The binder in this run, an antibody Fv, covers a helical stretch near the C terminus of a DUF7718 domain-containing protein from Chloroflexota, together with the loop that follows it and part of the neighbouring strands. This surface mixes aromatic, acidic and basic side chains. Every structure here is a prediction, and every outcome is inferred from those predictions rather than measured.

Target sequence: MKEQGQVLSIVVIQYEAFIEGKWRAIVRFDEAHGFFHRDVLSPSGEQKKIPQPAIDKNMALTDAITHIKQFWLTYRQNYEDRLHEK

Starting design: VH: QVQLQESGGGLVQPRGSLKLSCAASGFTFSSSYMNWVRQAPGKGLEWVARIFKKSSSYATYYADSVRDRFTISRDDSQSMLYLQMNNLKTEDTGIYYCVRRISGQIFRYWGQGTTLTVSS VL: DIQLTQSPSSLAVSAGEKVTMNCKSSQNLLDPPFGEMSLAWYRQKPGQSPKLLIYWASKRQSGVPDRFTGSGSGTDFTLTISSVQAEDLAVYYCKQRLDATTFGGGTKLEIK

Modelled complex:
């Protein structure tokens, strides 16, 4: 990424896990539509969108990585629970 | 349809042992986190134990009141949940429920319960 | 451990009346990964196993009549029954699972 005078690219940060034979998207951080948010993904394709504080892009990236490092297991367990729910 | 059926309750003397069973059907048992919850006569609900699934190495957790006396286990091939209860005390008397957790850590599905009475 | 205190311990009302019962947690029940309050309400009718009514503090479980409303956030939570019916005779429990699973002591609802 470049500084000064250039717009940084919109960053999509996605935690994926290998579950039952394939890579599955579990949670995604996204700045689409001008605000930072995270999407909690499910096996059905349903997703829960949670707003994140509006901050600069470097801090948004760092915060997303930190959040995933802290909560990846919780996200994975929730996804796995939903994989076989009716 | 999700179904949970407990069995194995009965009358036991203090310091005795008893093993409860829960037969599960209507869902993928091997992918589910399972729990035991109990209720003393005329009293509220108390969580007893939880067992994780194979991908979490069947990790187990216990309430302080039963730690080192109770052992939760499962047999995924038979879709069975178990609770081995040793060194029973009169305080352990109550109805024991088999409970399936769903996403959001919600106790959505409960069995009918089996009654344990610990009396001298 | 997170403690849940329910009040009142019991109450009696006539059919058709509004009932409010409370659950207070010793700690904030916000679940940071999912942005939800990790608080549920269960109803246990006499001789029956508990049944889920409300999850995430305010979400009504499928099949639960709309007279049941959950509200609150943080540490203070409320279950409201807008027009009590005879079948609502039960003990109502709140439950949290943010750290370990705990239940409140219950609120017994009687119908005059």
């Amino acid at each position: 990424m470049k500084e000064q005078g250039q717009v940084l690219s919109i960053v999509v940060i996605q935690y994926e896990a290998f579950i039952e034979g394939k890579w599955r998207a579990i949670v995604r951080f996204d700045e689409a539509h001008g605000f930072f948010h995270r999407d909690v993904l499910s096996p059905s394709g349903e997703q829960k969108k949670i707003p994140q504080p509006a901050i600069d892009k470097n801090m948004a990236l760092t915060d997303a990585i930190t959040h995933i490092k802290q909560f990846w297991l919780t996200y994975r367990q929730n996804y796995e629970d939903r994989l076989h729910e009716k | 349809q999700v179904q949970l059926q407990e069995s194995g309750g009965g009358l036991v003397q203090p310091r005795g042992s008893l093993k409860l069973s829960c037969a599960a059907s209507g869902f993928t048992f091997s992918s589910s986190y399972m729990n035991w919850v109990r209720q003393a006569p005329g009293k509220g609900l108390e969580w007893v134990a939880r067992i994780f699934k194979k991908s979490s190495s069947y990790a187990t957790y216990y309430a302080d009141s039963v730690r080192d006396r109770f052992t939760i286990s499962r047999d995924d091939s038979q879709s069975m949940l178990y609770l081995q209860m040793n060194n029973l005390k009169t305080e352990d008397t109550g109805i024991y429920y088999c409970v399936r957790r769903i996403s959001g850590q919600i106790f959505r599905y409960w069995g009918q319960g089996t009654t344990l009475t610990v009396s001298s | 451990d997170i403690q849940l205190t329910q009040s009142p311990s019991s109450l009696a009302v006539s059919a058709g009346e509004k009932v409010t019962m409370n659950c207070k947690s010793s700690q904030n029940l916000l679940d940071p990964p999912f942005g939800e309050m990790s608080l549920a309400w269960y109803r246990q009718k006499p001789g029956q196993s508990p049944k889920l009514l409300i999850y995430w503090a305010s979400k009504r479980q499928s099949g639960v009549p709309d007279r049941f409303t959950g509200s609150g956030s943080g540490t203070d939570f409320t279950l409201t029954i807008s027009s009590v019916q005879a079948e609502d005779l039960a003990v109502y429990y709140c439950k949290q699972r943010l750290d370990a699973t705990t239940f409140g002591g219950g609120t017994k609802l009687e119908i005059k």

Binder residues are marked VH or VL, and unmarked residues belong to the target. Numbering runs sequentially along each chain rather than by an antibody scheme. In the starting design, which is the first running best, the VH loops meet Q77, E80, D81, R82, H84 and E85. CDR-L1 lies over F71, T74, Y75 and N78 and reaches R38, V40 and K48 on the strands.

## Trial 1: VH T28N + I102H

With VH T28N + I102H, the design is expected to be a weaker binder. In the running best, VH T28 in CDR-H1 rests against H84, and VH I102 in CDR-H3 against E85. The variant cannot be placed reliably on the target. More polar side chains may pack less well on this target loop, but the two effects cannot be separated.

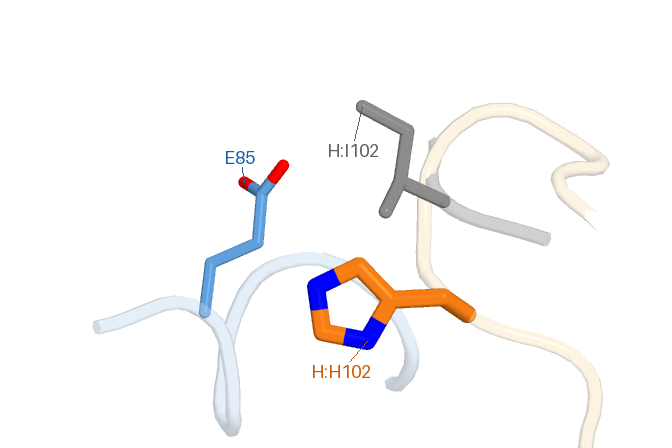
VH I102H beside target E85, with the old side chain in gray, the new one in orange and the target in blue. Dashes in these pictures mark polar contacts in a single prediction; the text counts only contacts that most of the models share.

## Trial 2: VH S55A + S103N

VH S55A + S103N is predicted to give a weaker binder. VH S55 in CDR-H2 only grazes E80, whereas VH S103 in CDR-H3 packs against R82 and hydrogen-bonds to E85, including through the backbone. No dependable binding mode emerges for the variant. Asparagine may be too large for the snug site in CDR-H3, although the alanine could also contribute.

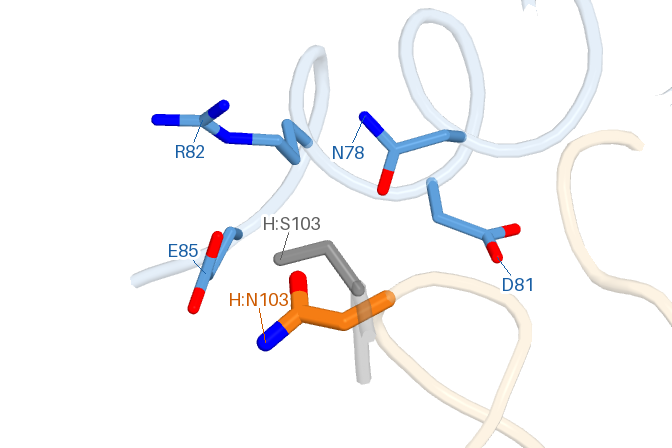
VH S103N among target N78, D81, R82 and E85.

## Trial 3: VH S31D + VL G35F

Combining VH S31D + VL G35F yields what is expected to be a weaker binder. VH S31 in CDR-H1 lies against H84, and VL G35 in CDR-L1 brushes R38 and I50. The variant's placement is uncertain. Either the added charge or a bulky ring in place of a flexible glycine could be responsible.

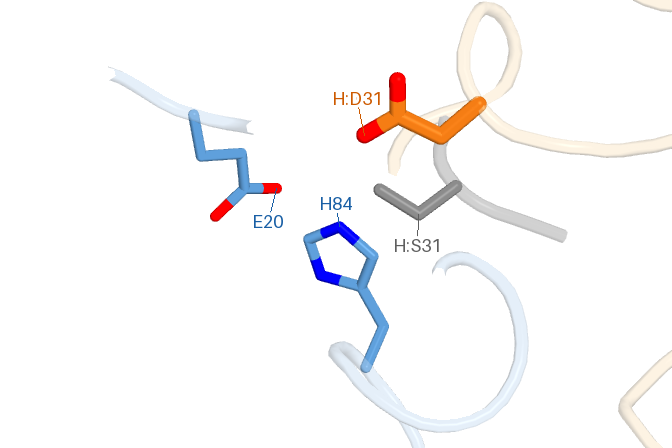
VH S31D with target E20 and H84.

## Trial 4: VL F34I

The VL F34I variant is expected to be a weaker binder. VL F34 packs against V40, T74, Y75 and N78, spanning strand and helix, and with isoleucine the model finds no convincing complex. A flat aromatic ring probably fills this site better than a smaller, branched side chain, so hydrophobicity alone seems insufficient.

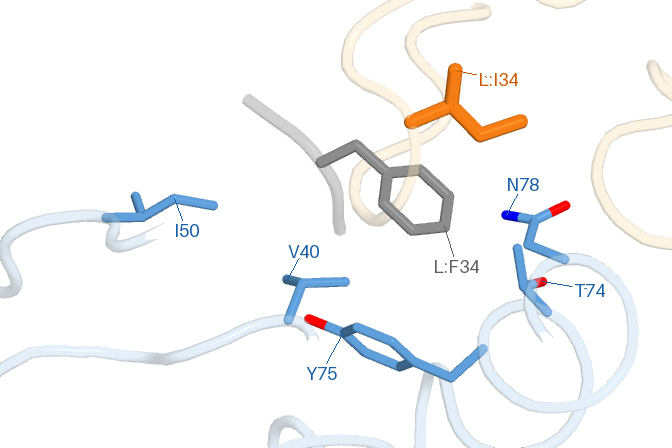
VL F34I among target V40, I50, T74, Y75 and N78.

## Trial 5: VH Y33Q

For VH Y33Q, the prediction is a weaker binder, so the starting design remains the running best. The CDR-H1 tyrosine leans on Q77, while the glutamine variant is too uncertainly placed to assign contacts. A flexible, polar side chain may be a poor substitute for the ring's nonpolar bulk.

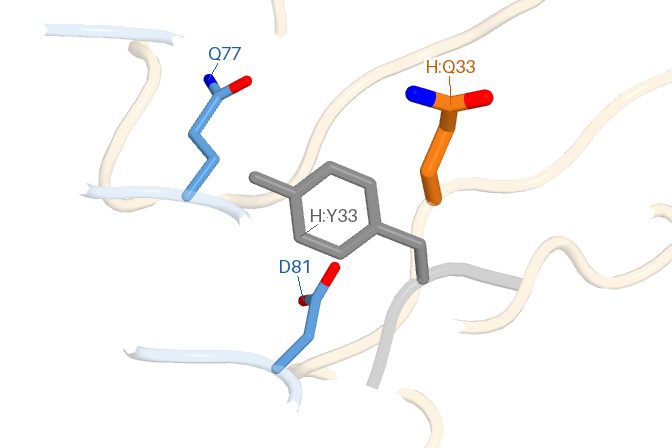
VH Y33Q near target Q77 and D81.

## Trial 6: VH K53R + VL G35N

With VH K53R + VL G35N, the design is expected to be a stronger binder, and it becomes the running best. In CDR-H2, VH R53 keeps the lysine's packing against E80 and its salt bridges to E80 and D81. VL N35 now packs against I50, which glycine hardly reaches. Arginine's broad guanidinium group may suit the paired carboxylates, and asparagine may fill a gap over the strand, but neither mutation is tested alone.

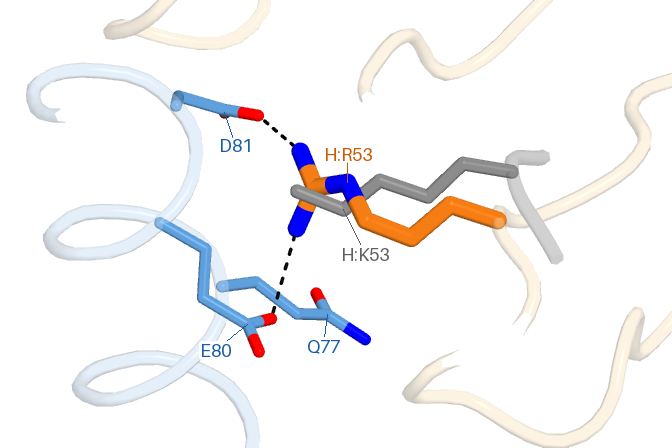
VH K53R with target Q77, E80 and D81.

## Trial 7: VH R101A

VH R101A is expected to make a much weaker binder than the new running best. This CDR-H3 arginine forms a salt bridge with D81. Alanine has neither the charge nor the reach for it, and the variant has no reliable pose, which suggests that the arginine helps anchor VH on the helix.

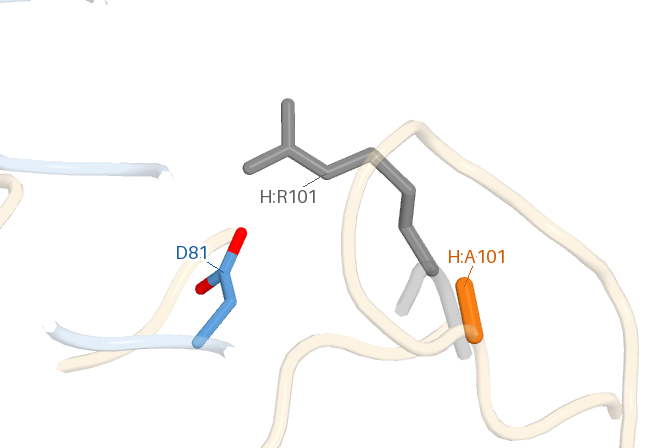
VH R101A opposite target D81.

## Trial 8: VH S55N

The VH S55N variant is predicted to be a weaker binder. In the running best, VH S55 hydrogen-bonds to E80, and asparagine does so too. The contacts therefore do not explain the loss: keeping a hydrogen bond does not guarantee an equally good fit.

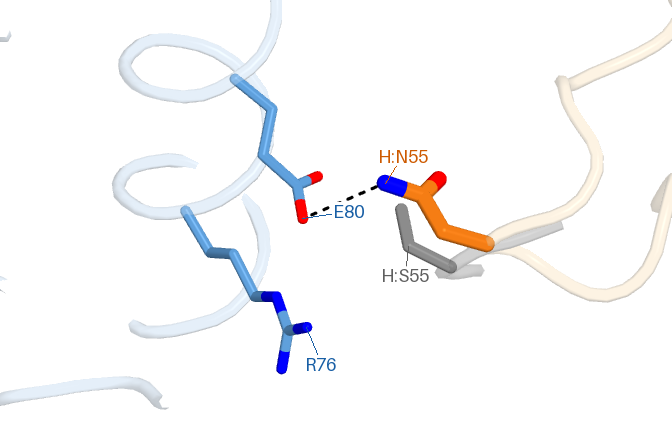
VH S55N near target R76 and E80.

## Trial 9: VH R101N

From VH R101N, a much weaker binder is expected. The salt bridge to D81 is no longer possible, and the model cannot settle on a complex. Asparagine is polar but short and neutral. Together with the alanine result, this suggests that the position needs arginine's charge, its length or both.

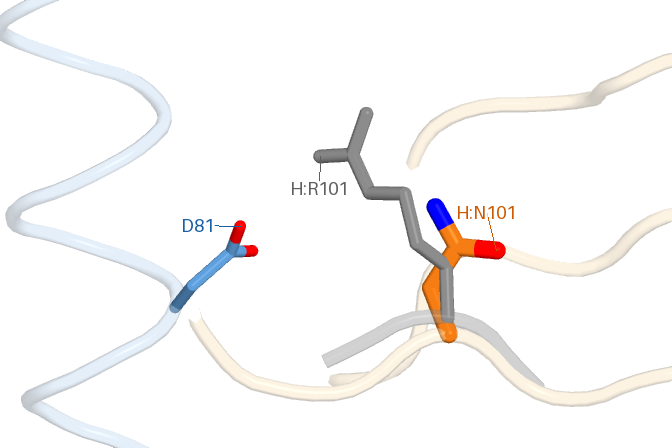
VH R101N opposite target D81.

## Trial 10: VH Y33F + VL N35S

VH Y33F + VL N35S is predicted to produce a far weaker binder. In the running best, VH Y33 both packs against and hydrogen-bonds to Q77, while VL N35 rests on I50. The variant has no trustworthy pose. Phenylalanine lacks the hydroxyl, and serine may fall short of I50, but which of these conservative mutations costs more is unknown.

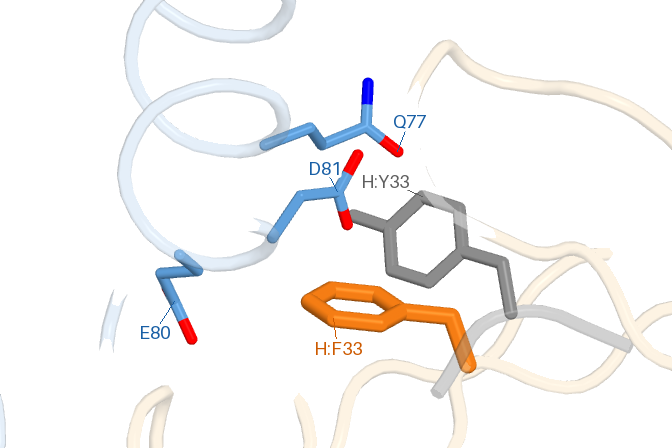
VH Y33F with target Q77, E80 and D81.

## Trial 11: VH S103G + VL P33N

The design carrying VH S103G + VL P33N is expected to be a weaker binder. VH G103 gives up the serine's contacts with R82 and E85 and only skims D81. VL P33 packs against F71, T74 and Y75, with backbone hydrogen bonds to R38 and Y75, whereas asparagine just packs against Y75 and N78.

The Fv shifts, gaining contacts such as a hydrogen bond from VH S56 to E80, but losing the packing of VH S31 on H84, VH Y33 on Q77 and VH R53 on E80. Both mutations add backbone flexibility, which may loosen their loops.

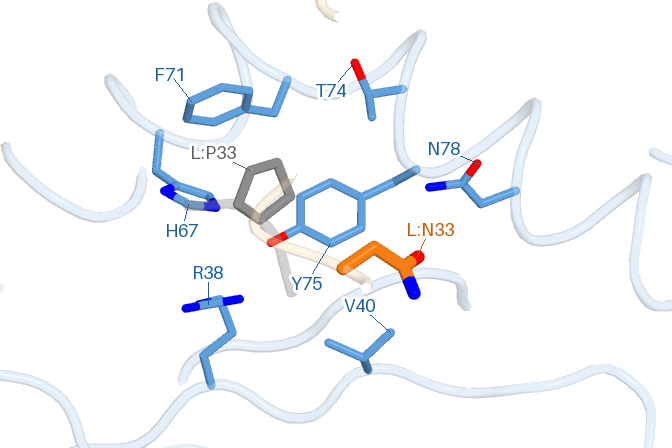
VL P33N among target R38, F71, T74, Y75 and N78.

## Trial 12: VH I106R

The VH I106R variant is expected to be a stronger binder, and the mutation is carried forward. The CDR-H3 isoleucine has no lasting contact with the target, while arginine forms a salt bridge with E85. The gain probably comes from this new charge pair, made by a long side chain reaching in from a previously unused position.

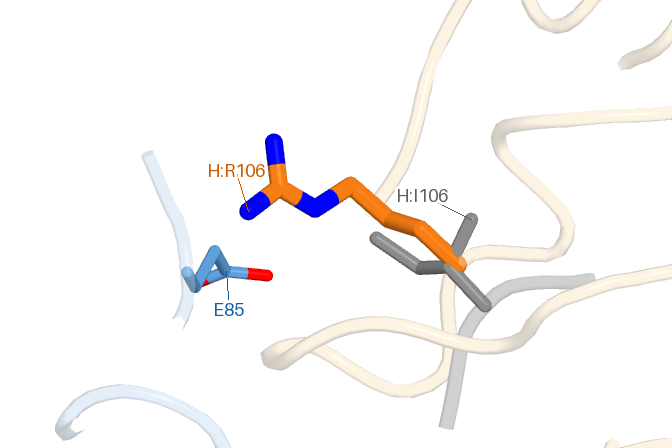
VH I106R beside target E85.

## Trial 13: VH S31G + S55E

With VH S31G + S55E, the design is expected to bind about equally well, and the running best is retained. VH G31 keeps only a glancing contact with H84, and VH E55 trades the hydrogen bond to E80 for faint contacts with E20 and R76. Elsewhere, VH T28 packs against H84, VH Y33 gains a hydrogen bond to E80, and VH R53 exchanges its D81 salt bridge for one with E20. These gains and losses appear to cancel.

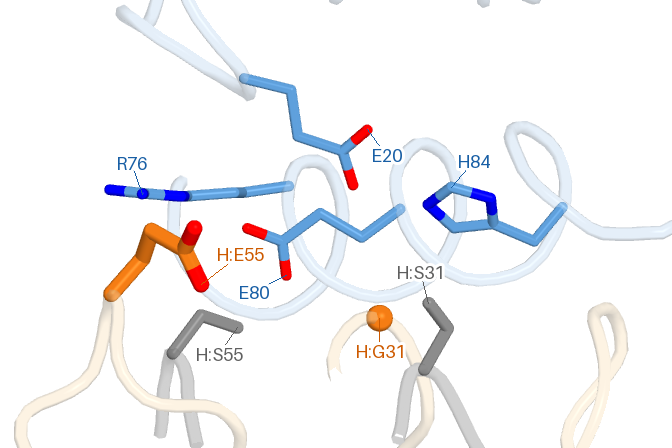
VH S31G + S55E with target E20, R76, E80 and H84.

## Trial 14: VH R53Y + VL P33W

For VH R53Y + VL P33W, the expected result is a much weaker binder. Tyrosine cannot reproduce the salt bridges from VH R53 to E80 and D81. Tryptophan puts a large ring system where the compact VL P33 meets F71, T74 and Y75. No credible complex is predicted, so lost charge and crowding are both plausible causes.

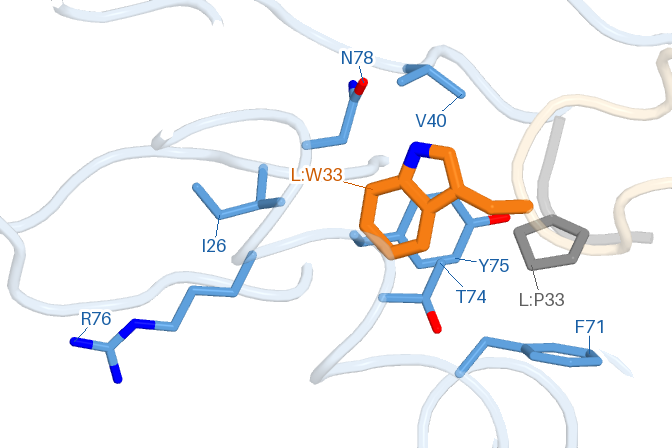
VL P33W, with the variant laid onto the earlier design's pose, near target V40, F71, T74, Y75 and N78.

## Trial 15: VL P33V + E36D

The VL P33V + E36D variant is expected to be a far weaker binder. Valine retains proline's packing against F71, T74 and Y75 but loses the backbone hydrogen bonds to R38 and Y75. VL E36 packs against K48 and forms a salt bridge with it, whereas the shorter aspartate makes no stable contact.

The Fv moves, and despite new VH contacts with R76, Q77 and E80, it loses the VH R53 salt bridge to D81 and packing on H84 and E85. Changes in one VL loop can apparently unsettle VH as well.

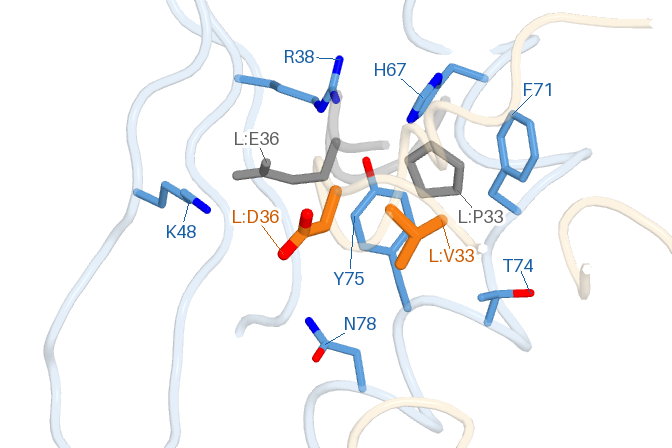
VL P33V + E36D with target R38, K48, F71, T74 and Y75.

## Trial 16: VL P33R + N35Q

VL P33R + N35Q is predicted to give a much weaker binder. VL R33 still packs against F71 and T74, keeps the backbone bond to Y75 and adds a hydrogen bond to T74, but loses the R38 bond and the Y75 packing. VL Q35 stays against I50. Also gone are the packing of VL P32 on F71 and VL E36 on K48, and the VH S103 backbone bond to E85. Proline may hold CDR-L1 in shape, though its mutation is not isolated here.

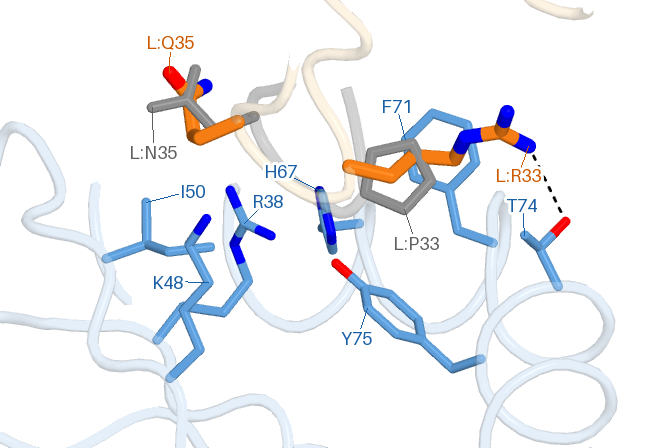
VL P33R + N35Q with target R38, K48, I50, F71, T74 and Y75.

## Trial 17: VH Y33I + I102L

From VH Y33I + I102L, a stronger binder is expected, and both mutations join the running best. VH I33 gives up tyrosine's hydrogen bond and packing with Q77, only brushing Q77 and D81, while VH L102 preserves the packing against E85. Meanwhile, VH R53 gains a hydrogen bond to Q77, and VH T28 settles against H84. The smaller, nonpolar VH I33 may leave room for VH R53 to reach Q77, but leucine could also account for the gain.

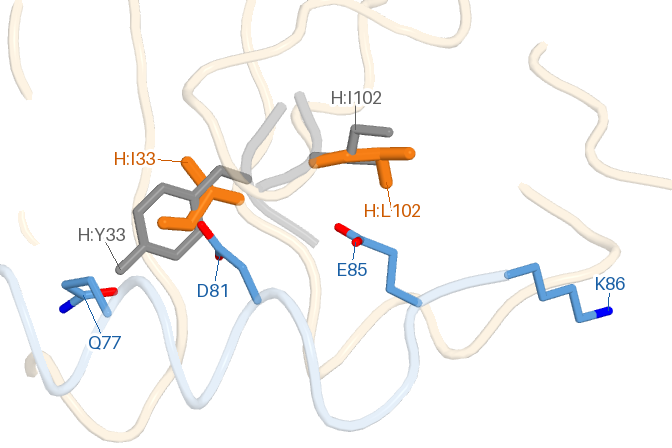
VH Y33I + I102L with target Q77, D81, E85 and K86.

## Trial 18: VH S55K

The VH S55K variant is expected to be a much weaker binder and is not kept. Serine hydrogen-bonds to E80, and with lysine the Fv finds no reliable placement. Although E80 is acidic, a long, positive side chain may be crowded here or repelled by nearby R76 and VH R53.

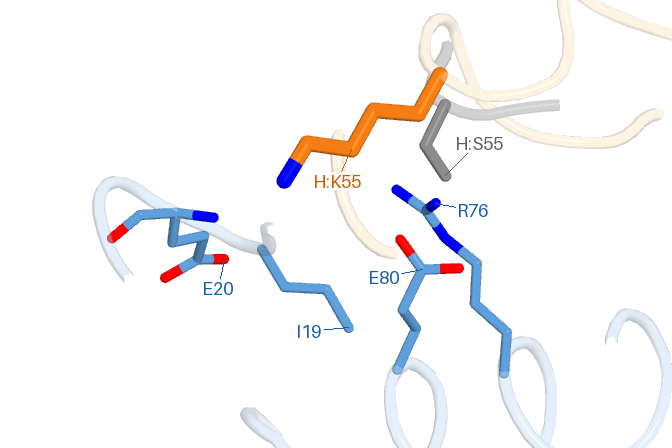
VH S55K, with the variant laid onto the earlier design's pose, near target I19, E20, R76 and E80.

## The overall best design

The design from trial 17 is the overall best, carrying VH Y33I + K53R + I102L + I106R and VL G35N. It is expected to be a much stronger binder than the starting design, though its interface is predicted with only moderate confidence.

Final design: VH: QVQLQESGGGLVQPRGSLKLSCAASGFTFSSSIMNWVRQAPGKGLEWVARIFRKSSSYATYYADSVRDRFTISRDDSQSMLYLQMNNLKTEDTGIYYCVRRLSGQRFRYWGQGTTLTVSS VL: DIQLTQSPSSLAVSAGEKVTMNCKSSQNLLDPPFNEMSLAWYRQKPGQSPKLLIYWASKRQSGVPDRFTGSGSGTDFTLTISSVQAEDLAVYYCKQRLDATTFGGGTKLEIK

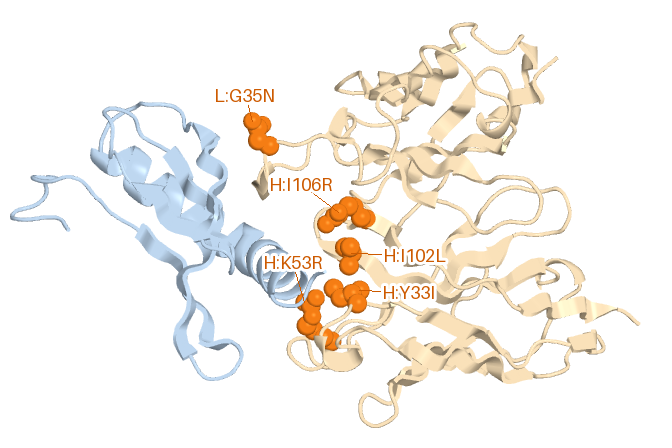
The whole final complex, with the target in pale blue, the binder in pale orange and the side chains that differ from the start as orange spheres.

## What this target wants from a binder

On the acidic side of the site, the predictions favor arginines: VH R53 for E80 and D81, VH R101 for D81, and VH R106 for E85. Single mutations support the latter two most directly. Small hydrogen-bonding residues are favored at VH S55 and VH S103. Aliphatic VH I33 and VH L102 are favored as a pair, with VH F52, VH R53 and VH S56 covering Q77.

Where helix meets strands, the predictions favor VL P32 and VL P33 for packing and backbone hydrogen bonds, the aromatic ring of VL F34, VL N35 against I50, and VL E36 reaching K48. Of these, only VL F34 is tested alone.

The predictions argue against shortening VH R101 to a neutral residue, placing lysine or asparagine at VH S55, or exchanging the VL F34 ring for isoleucine. Every variant that replaces VL P33 is also expected to bind more weakly, so they favor leaving that proline in place.